Side-chain swaps in a minibinder against an enterococcal ESAT-6-like protein

A long helical surface poses a problem of chemical matching: its nonpolar side chains lie among polar and charged ones, and a binder must accommodate both along its length. The site on the ESAT-6-like protein from Enterococcus was of this kind, and it also included a loop at the target's N-terminus.

Target sequence, possibly one domain of the protein: MKIRLEYSGLESLTKQLNAQLDVFQQCIAELNRLIHSVPDSWAGRAAETYVNQFDELQPAFEQTECIIEQLELQVKHTMAAMKEKDESLAKKLDF

Starting 87-residue minibinder: SGEVARKIYRILRPALDGLFSLAEEVAKEAGDEELLREIRREYRRYMRALRRAGRSGDFREIFRVTAEGAVYALFALERVVQEEEEQ

Computed backbone of the complex, before any changes:
Amino acid sequence: MKIRLEYSGLESLTKQLNAQLDVFQQCIAELNRLIHSVPDSWAGRAAETYVNQFDELQPAFEQTECIIEQLELQVKHTMAAMKEKDESLAKKLDF
Amino acid sequence: SGEVARKIYRILRPALDGLFSLAEEVAKEAGDEELLREIRREYRRYMRALRRAGRSGDFREIFRVTAEGAVYALFALERVVQEEEEQ
Repeated sequence: MKIRLEYSGLESLTKQLNAQLDVFQQCIAELNRLIHSVPDSWAGRAAETYVNQFDELQPAFEQTECIIEQLELQVKHTMAAMKEKDESLAKKLDF
Repeated sequence: SGEVARKIYRILRPALDGLFSLAEEVAKEAGDEELLREIRREYRRYMRALRRAGRSGDFREIFRVTAEGAVYALFALERVVQEEEEQ
């Protein structure tokens, strides 16, 4: 049985999406530091492979970040629509 | 190179876990039991693939599984939000 998400649930979702974007960005930044800190004397060919593969996957990471942002905008749009509907009903009841 | 793969796994695991936990939470709040079962099944599939890639030292696979799993979890969230807009 499905139940409708409440405004407060959507508000919590926007906050959590922002938190997850931060986590994702921090993970990618830490990965970038790890990959570029591998010394040349350490299995050198493996180090170049990691850097190349990381660079090839940057568009996928950027796409993921974009999707998080787009979903946050979608949630905010839903919240705004709910608020406008409630305000419209309140004005009708004043008459 | 096994060490680096394990470090990459440990760095990326929280990103995937966080997005799946959020998707599960929202599906539960919406009462969408079918979606919740799907999300849990997909989480297990992605986590098994991630663990295998980490053990094998397959860095491209670690990156691919993480990105695809994150996108899946986000699309699952989008499905719930779109259902709210259709009312």

All structures described here, and all gains, losses and neutral results, were computed rather than measured.

The binder met the target mainly through its first and third helices. The first ran from target Trp42 and Tyr50, past Leu31 and Leu13, to the N-terminal loop. The third ran from target Tyr50, past Phe61, Ile67 and Leu71, to the same loop. Each variant was made from the best design so far, called the template, and compared with it. Swaps were carried forward only where stated.

Swapping binder arginine 60 to histidine together with leucine 74 to phenylalanine was computed to be strongly unfavorable. In the template's third helix, Arg60 formed a salt bridge with target Glu56 and a backbone hydrogen bond with Gln53, while Leu74 lay against target Ile67 and Ile68. The variant could not be placed reliably on the target. A mostly uncharged histidine may have lost the ion pair, or the phenyl ring may have crowded its neighbors, but the effects could not be separated.

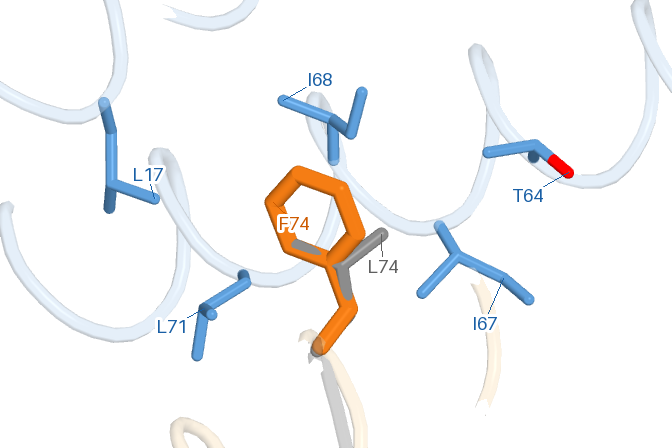
Leucine 74 to phenylalanine, with the old side chain in gray, the new one in orange, and target Leu17, Thr64, Ile67, Ile68 and Leu71 in blue. These views use one predicted model apiece and draw its polar contacts as dashes; the description keeps to bonds found in a majority of the models.

Isoleucine 8 to lysine, in the binder's first helix, was computed to be unfavorable. Ile8 had rested against target Leu31, and the lysine variant gave no dependable binding geometry. The cost of bringing a charge into a nonpolar patch was a plausible cause.

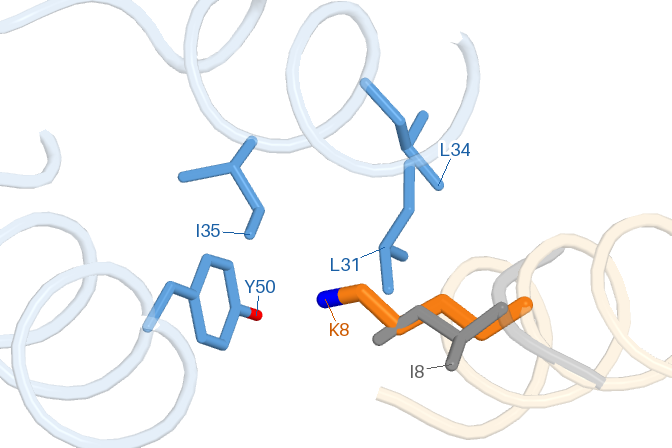
Isoleucine 8 to lysine, with target Leu31, Leu34, Ile35 and Tyr50.

Glutamate 84 to valine, near the end of the binder's third helix, was computed to be strongly favorable, and this variant became the template. Glu84 had contacted target Arg4 and Leu5, forming a salt bridge with the former and a hydrogen bond to the backbone of the latter. Val84 instead sat against target Ile3 and Leu5. The backbone hydrogen bond from binder Ala30 shifted from target Ile3 to Arg4, and binder Asp32 lost its contact and salt bridge with target Lys2. A compact nonpolar partner for the loop's aliphatic residues was apparently worth more than the ion pairs given up.

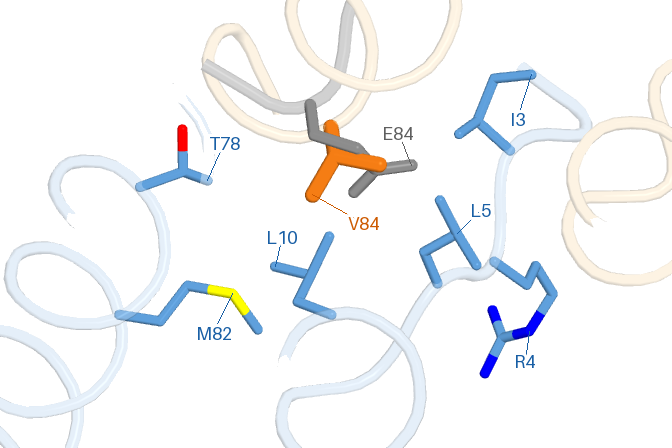
Glutamate 84 to valine, with target Ile3, Arg4, Leu5, Leu10, Thr78 and Met82.

For phenylalanine 75 to glutamine, in the binder's third helix, the computed effect was unfavorable. The ring had covered target Ile67, whereas Gln75 made no persistent contact with the target. The polar amide was probably a poor substitute beside an aliphatic side chain.

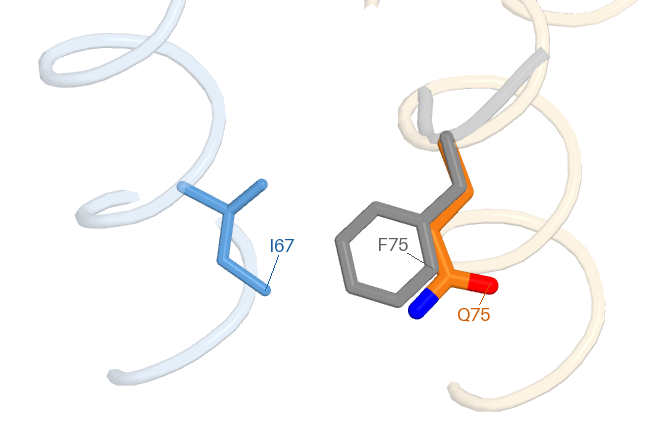
Phenylalanine 75 to glutamine, with target Ile67.

A variant combining isoleucine 8 to tyrosine with glycine 18 to threonine, both in the binder's first helix, was computed to be strongly unfavorable. Tyr8 met target Cys27 and Glu30 instead of Leu31, and Thr18 pressed against target Gln20, which glycine had only grazed. New contacts appeared elsewhere, including binder Leu19 with target Phe24, but binder Val4, Lys7 and Ile11 parted from target Trp42, Leu34 and Glu30, respectively. This suggested that added bulk had displaced the helix, although neither swap could be singled out.

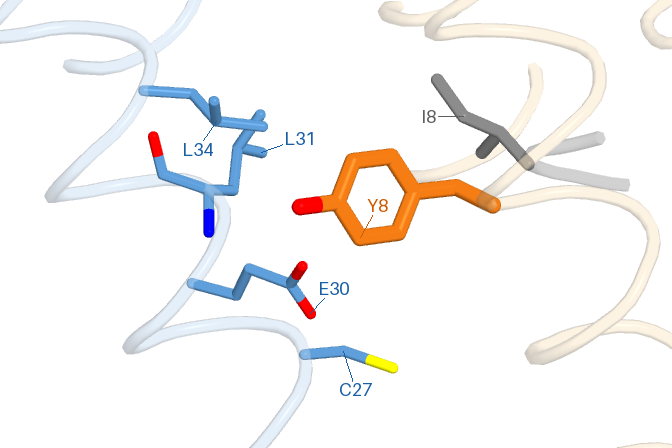
Isoleucine 8 to tyrosine, with the old binder overlaid on the new pose beside target Cys27, Glu30, Leu31 and Leu34.

Changing proline 14 to arginine in the binder's first helix was computed to be neutral. Pro14 had lain at the fringe of target Val23 and Cys27, whereas Arg14 contacted Cys27 and formed a salt bridge with target Glu30. Meanwhile, binder Ile11 lost target Leu34 and binder Val71 lost target Ile67, which may have offset the gain.

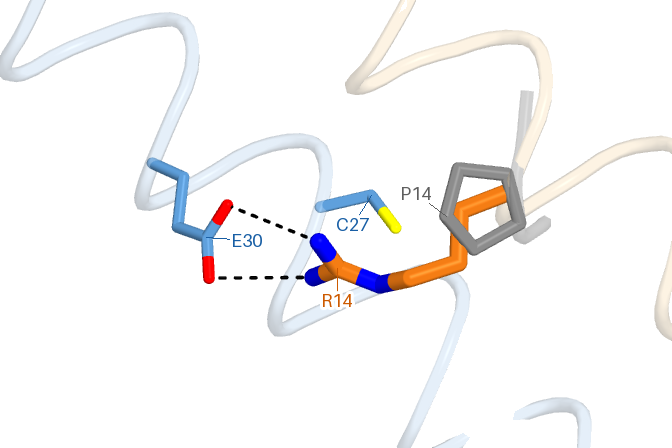
Proline 14 to arginine, with target Cys27 and Glu30.

At the end of the binder's first helix, alanine 30 to tyrosine was computed to be unfavorable. Ala30 had touched target Ile3 and shared a backbone-to-backbone hydrogen bond with Arg4. Tyr30 spread across target Lys2, Ile3 and Leu5 without that bond. Binder Val80 also lost target Leu5, although binder Glu85 gained a hydrogen bond to target His77. A small residue here probably allowed the two backbones to pair.

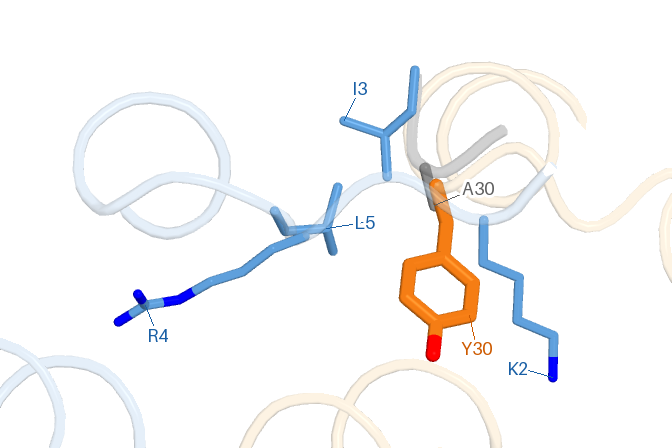
Alanine 30 to tyrosine, with target Lys2, Ile3, Arg4 and Leu5.

Together, binder glycine 18 to glutamate and glutamate 83 to proline were computed to be strongly unfavorable. Glu18 turned a marginal contact with target Gln20 into a hydrogen bond. Pro83 gave up the contact with target Ile3 and only brushed Thr78. In the first helix, binder Ala15 lost target Phe24 and Cys27, and binder Ile11 lost target Leu34, while binder Val26 gained target Leu5. Proline may have distorted the third helix, or a side chain at position 18 may have shifted the first, but neither was tested alone.

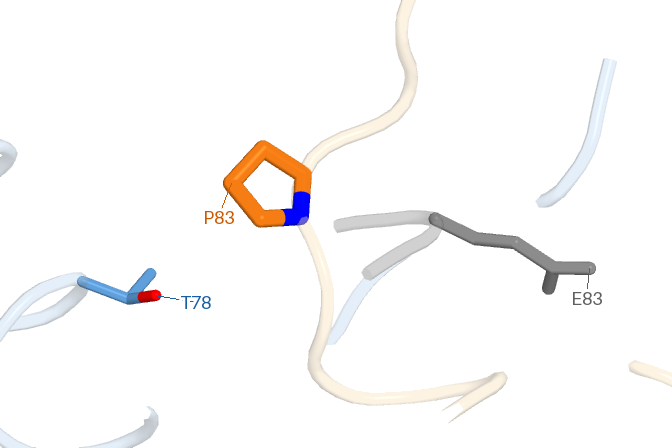
Glutamate 83 to proline, with the old binder overlaid on the new pose beside target Thr78.

Glutamate 78 to glutamine, in the binder's third helix, made essentially no computed difference. Both side chains leaned on target Leu71, suggesting that this contact relied on their shared methylene groups and did not need the negative charge.

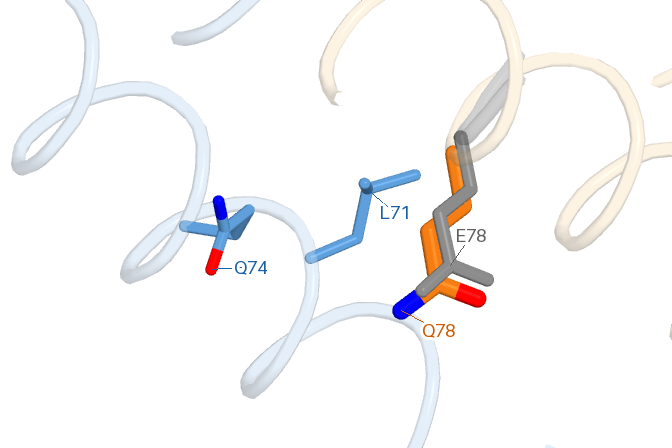
Glutamate 78 to glutamine, with target Leu71 and Gln74.

Farther along that helix, glutamate 85 to glutamine was computed to be neutral. Gln85 kept the contact with target Thr78 and added a hydrogen bond to it. Such a bond may bring little when it merely replaces bonds to water.

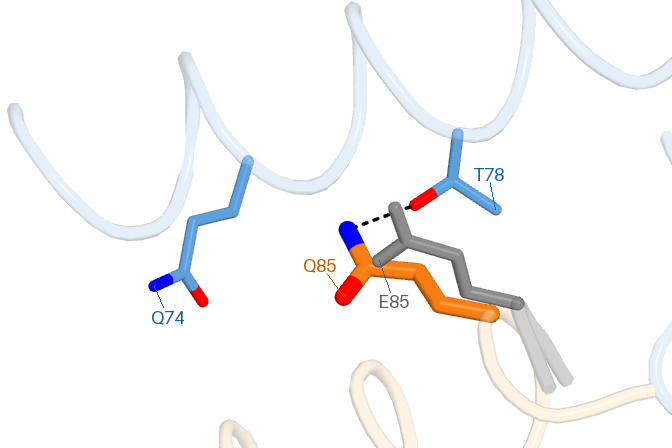
Glutamate 85 to glutamine, with target Gln74 and Thr78.

The swap of glutamate 25 to isoleucine, in the binder's first helix, was computed to be strongly unfavorable. Glu25 had only skimmed target Gln16, and Ile25 found no lasting partner. Binder Glu29 and Val80 both lost target Leu5, while binder Glu85 gained a hydrogen bond to target His77. The direct contacts did not explain so large a penalty, which may have arisen indirectly at the target's loop.

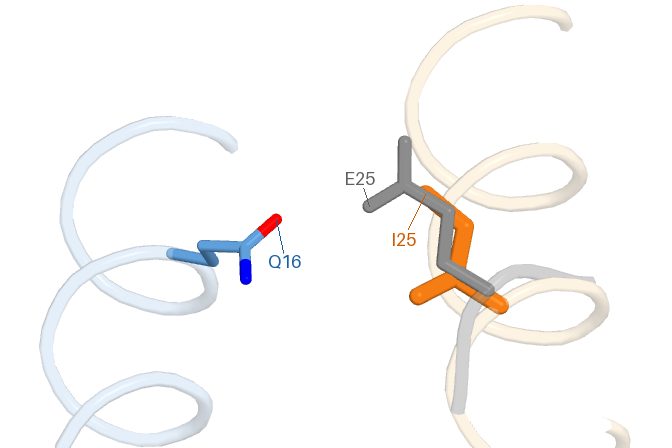
Glutamate 25 to isoleucine, with target Gln16.

Near the start of the binder's first helix, valine 4 to glutamine was computed to be strongly unfavorable. Val4 had nestled among target Val38, Trp42 and Tyr50, of which Gln4 retained only Trp42. Binder Asp32 gained a distant contact with target Met1. The longer polar side chain seemed to fit poorly in this largely aromatic patch.

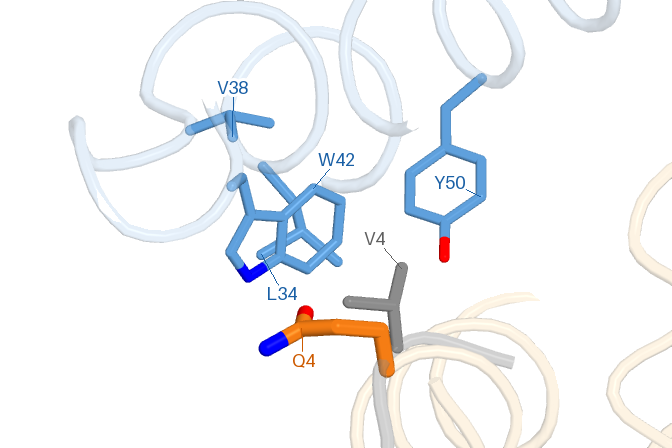
Valine 4 to glutamine, with target Leu34, Val38, Trp42 and Tyr50.

Pairing binder glutamate 25 to lysine with valine 81 to isoleucine was computed to be unfavorable. Lys25 formed a hydrogen bond to target Gln16, and Ile81, in the third helix, added target Leu13 to the existing contacts with Gln74 and Val75. However, binder Glu29 and Val80 again lost target Leu5. That loss had now accompanied both replacements of Glu25, hinting at an indirect role for the glutamate, but a contribution from Ile81 could not be excluded.

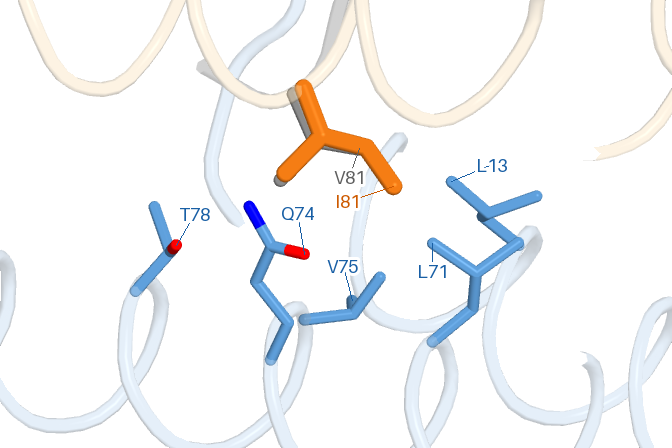
Valine 81 to isoleucine, with target Leu13, Leu71, Gln74, Val75 and Thr78.

Phenylalanine 63 to methionine with glutamate 78 to arginine, both in the binder's third helix, was computed to be favorable, and both swaps joined Val84 in the template. Met63 kept the ring's contacts with target Leu31, Phe54, Leu57 and Phe61 and added Gln53. Nearby, binder Phe59 gained target Leu31, Ile35 and Gln53. Arg78 lay against target Leu71, as glutamate had. The flexible methionine may have let this nonpolar cluster settle more closely, but the improvement could be assigned only to the pair.

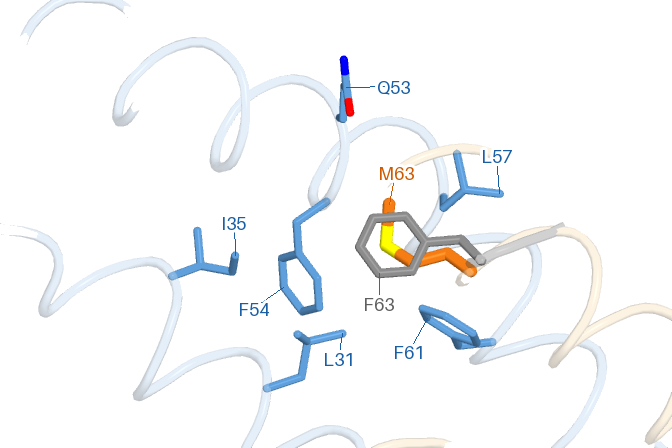
Phenylalanine 63 to methionine, with target Leu31, Ile35, Gln53, Phe54, Leu57 and Phe61.

For alanine 70 to serine, midway along the binder's third helix, the computed result was about unchanged. Each residue made only glancing contact with target Phe24 and Thr64, so the hydroxyl apparently had little to gain or disturb.

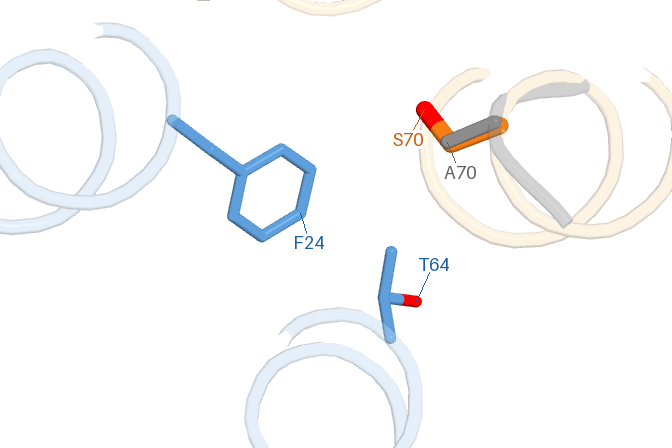
Alanine 70 to serine, with target Phe24 and Thr64.

Binder valine 4 to serine was computed to be neutral. Ser4 kept target Trp42 but lost Tyr50, and binder Arg60 gained side-chain packing against target Glu56. Because serine was tolerated, neither polarity nor the loss of Tyr50 seemed enough to explain the glutamine result. Side-chain length was a likelier cause, although the two swaps were made on different templates.

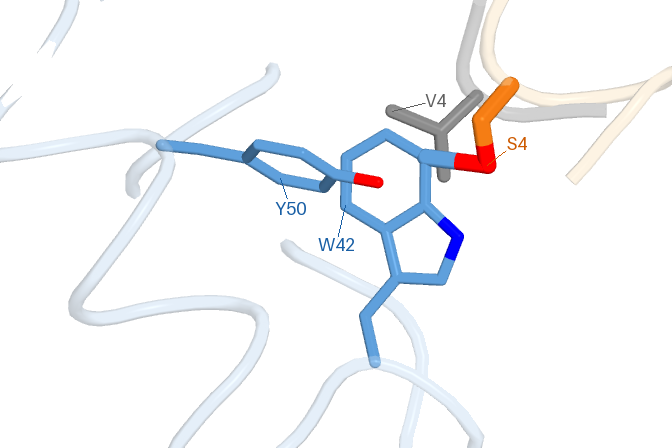
Valine 4 to serine, with target Trp42 and Tyr50.

The best design overall carried phenylalanine 63 to methionine, glutamate 78 to arginine and glutamate 84 to valine. It was computed to be far more favorable than the starting design, and its interface was predicted with confidence.

Final sequence: SGEVARKIYRILRPALDGLFSLAEEVAKEAGDEELLREIRREYRRYMRALRRAGRSGDFREIMRVTAEGAVYALFALRRVVQEVEEQ

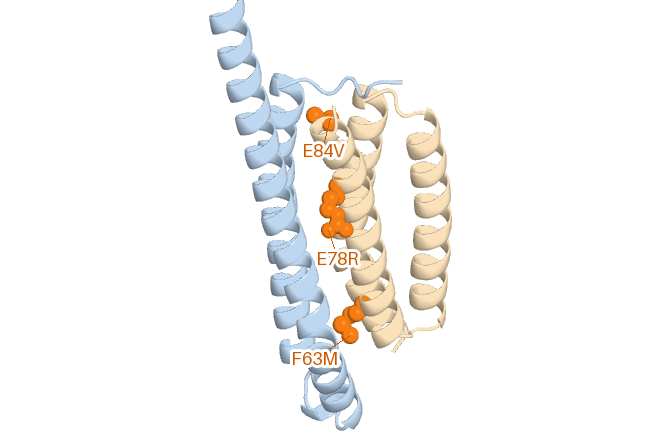
The whole final complex, with the target in pale blue, the binder in pale orange and the side chains that differ from the start as orange spheres.

Overall, the predictions favored a largely nonpolar binder face spanning both helices. In the first, Ile8, Ile11, Leu12, Ala15 and Leu22 covered the target from Leu34 back to Leu13. In the third, Phe59 and Met63 met the cluster around target Leu31 and Phe54, while Leu74 and Phe75 covered target Ile67. The clearest gain came from a compact nonpolar residue at binder position 84, facing target Ile3 and Leu5. The predictions also favored keeping small residues at binder positions 4 and 30 and glutamate at 25. Met63 and Arg78 were supported as a pair, Arg60 retained its salt bridge with target Glu56, and binder positions 14, 70, 78 and 85 tolerated the polar swaps tried.

The predictions argued against lysine at binder position 8, glutamine at 4 or 75, isoleucine at 25 and a large ring at 30. With less certainty, because these swaps came in pairs, they also disfavored added bulk at 8, 18 or 74, histidine at 60 and proline at 83. New hydrogen bonds or salt bridges brought no predicted benefit where existing nonpolar contacts were lost alongside them.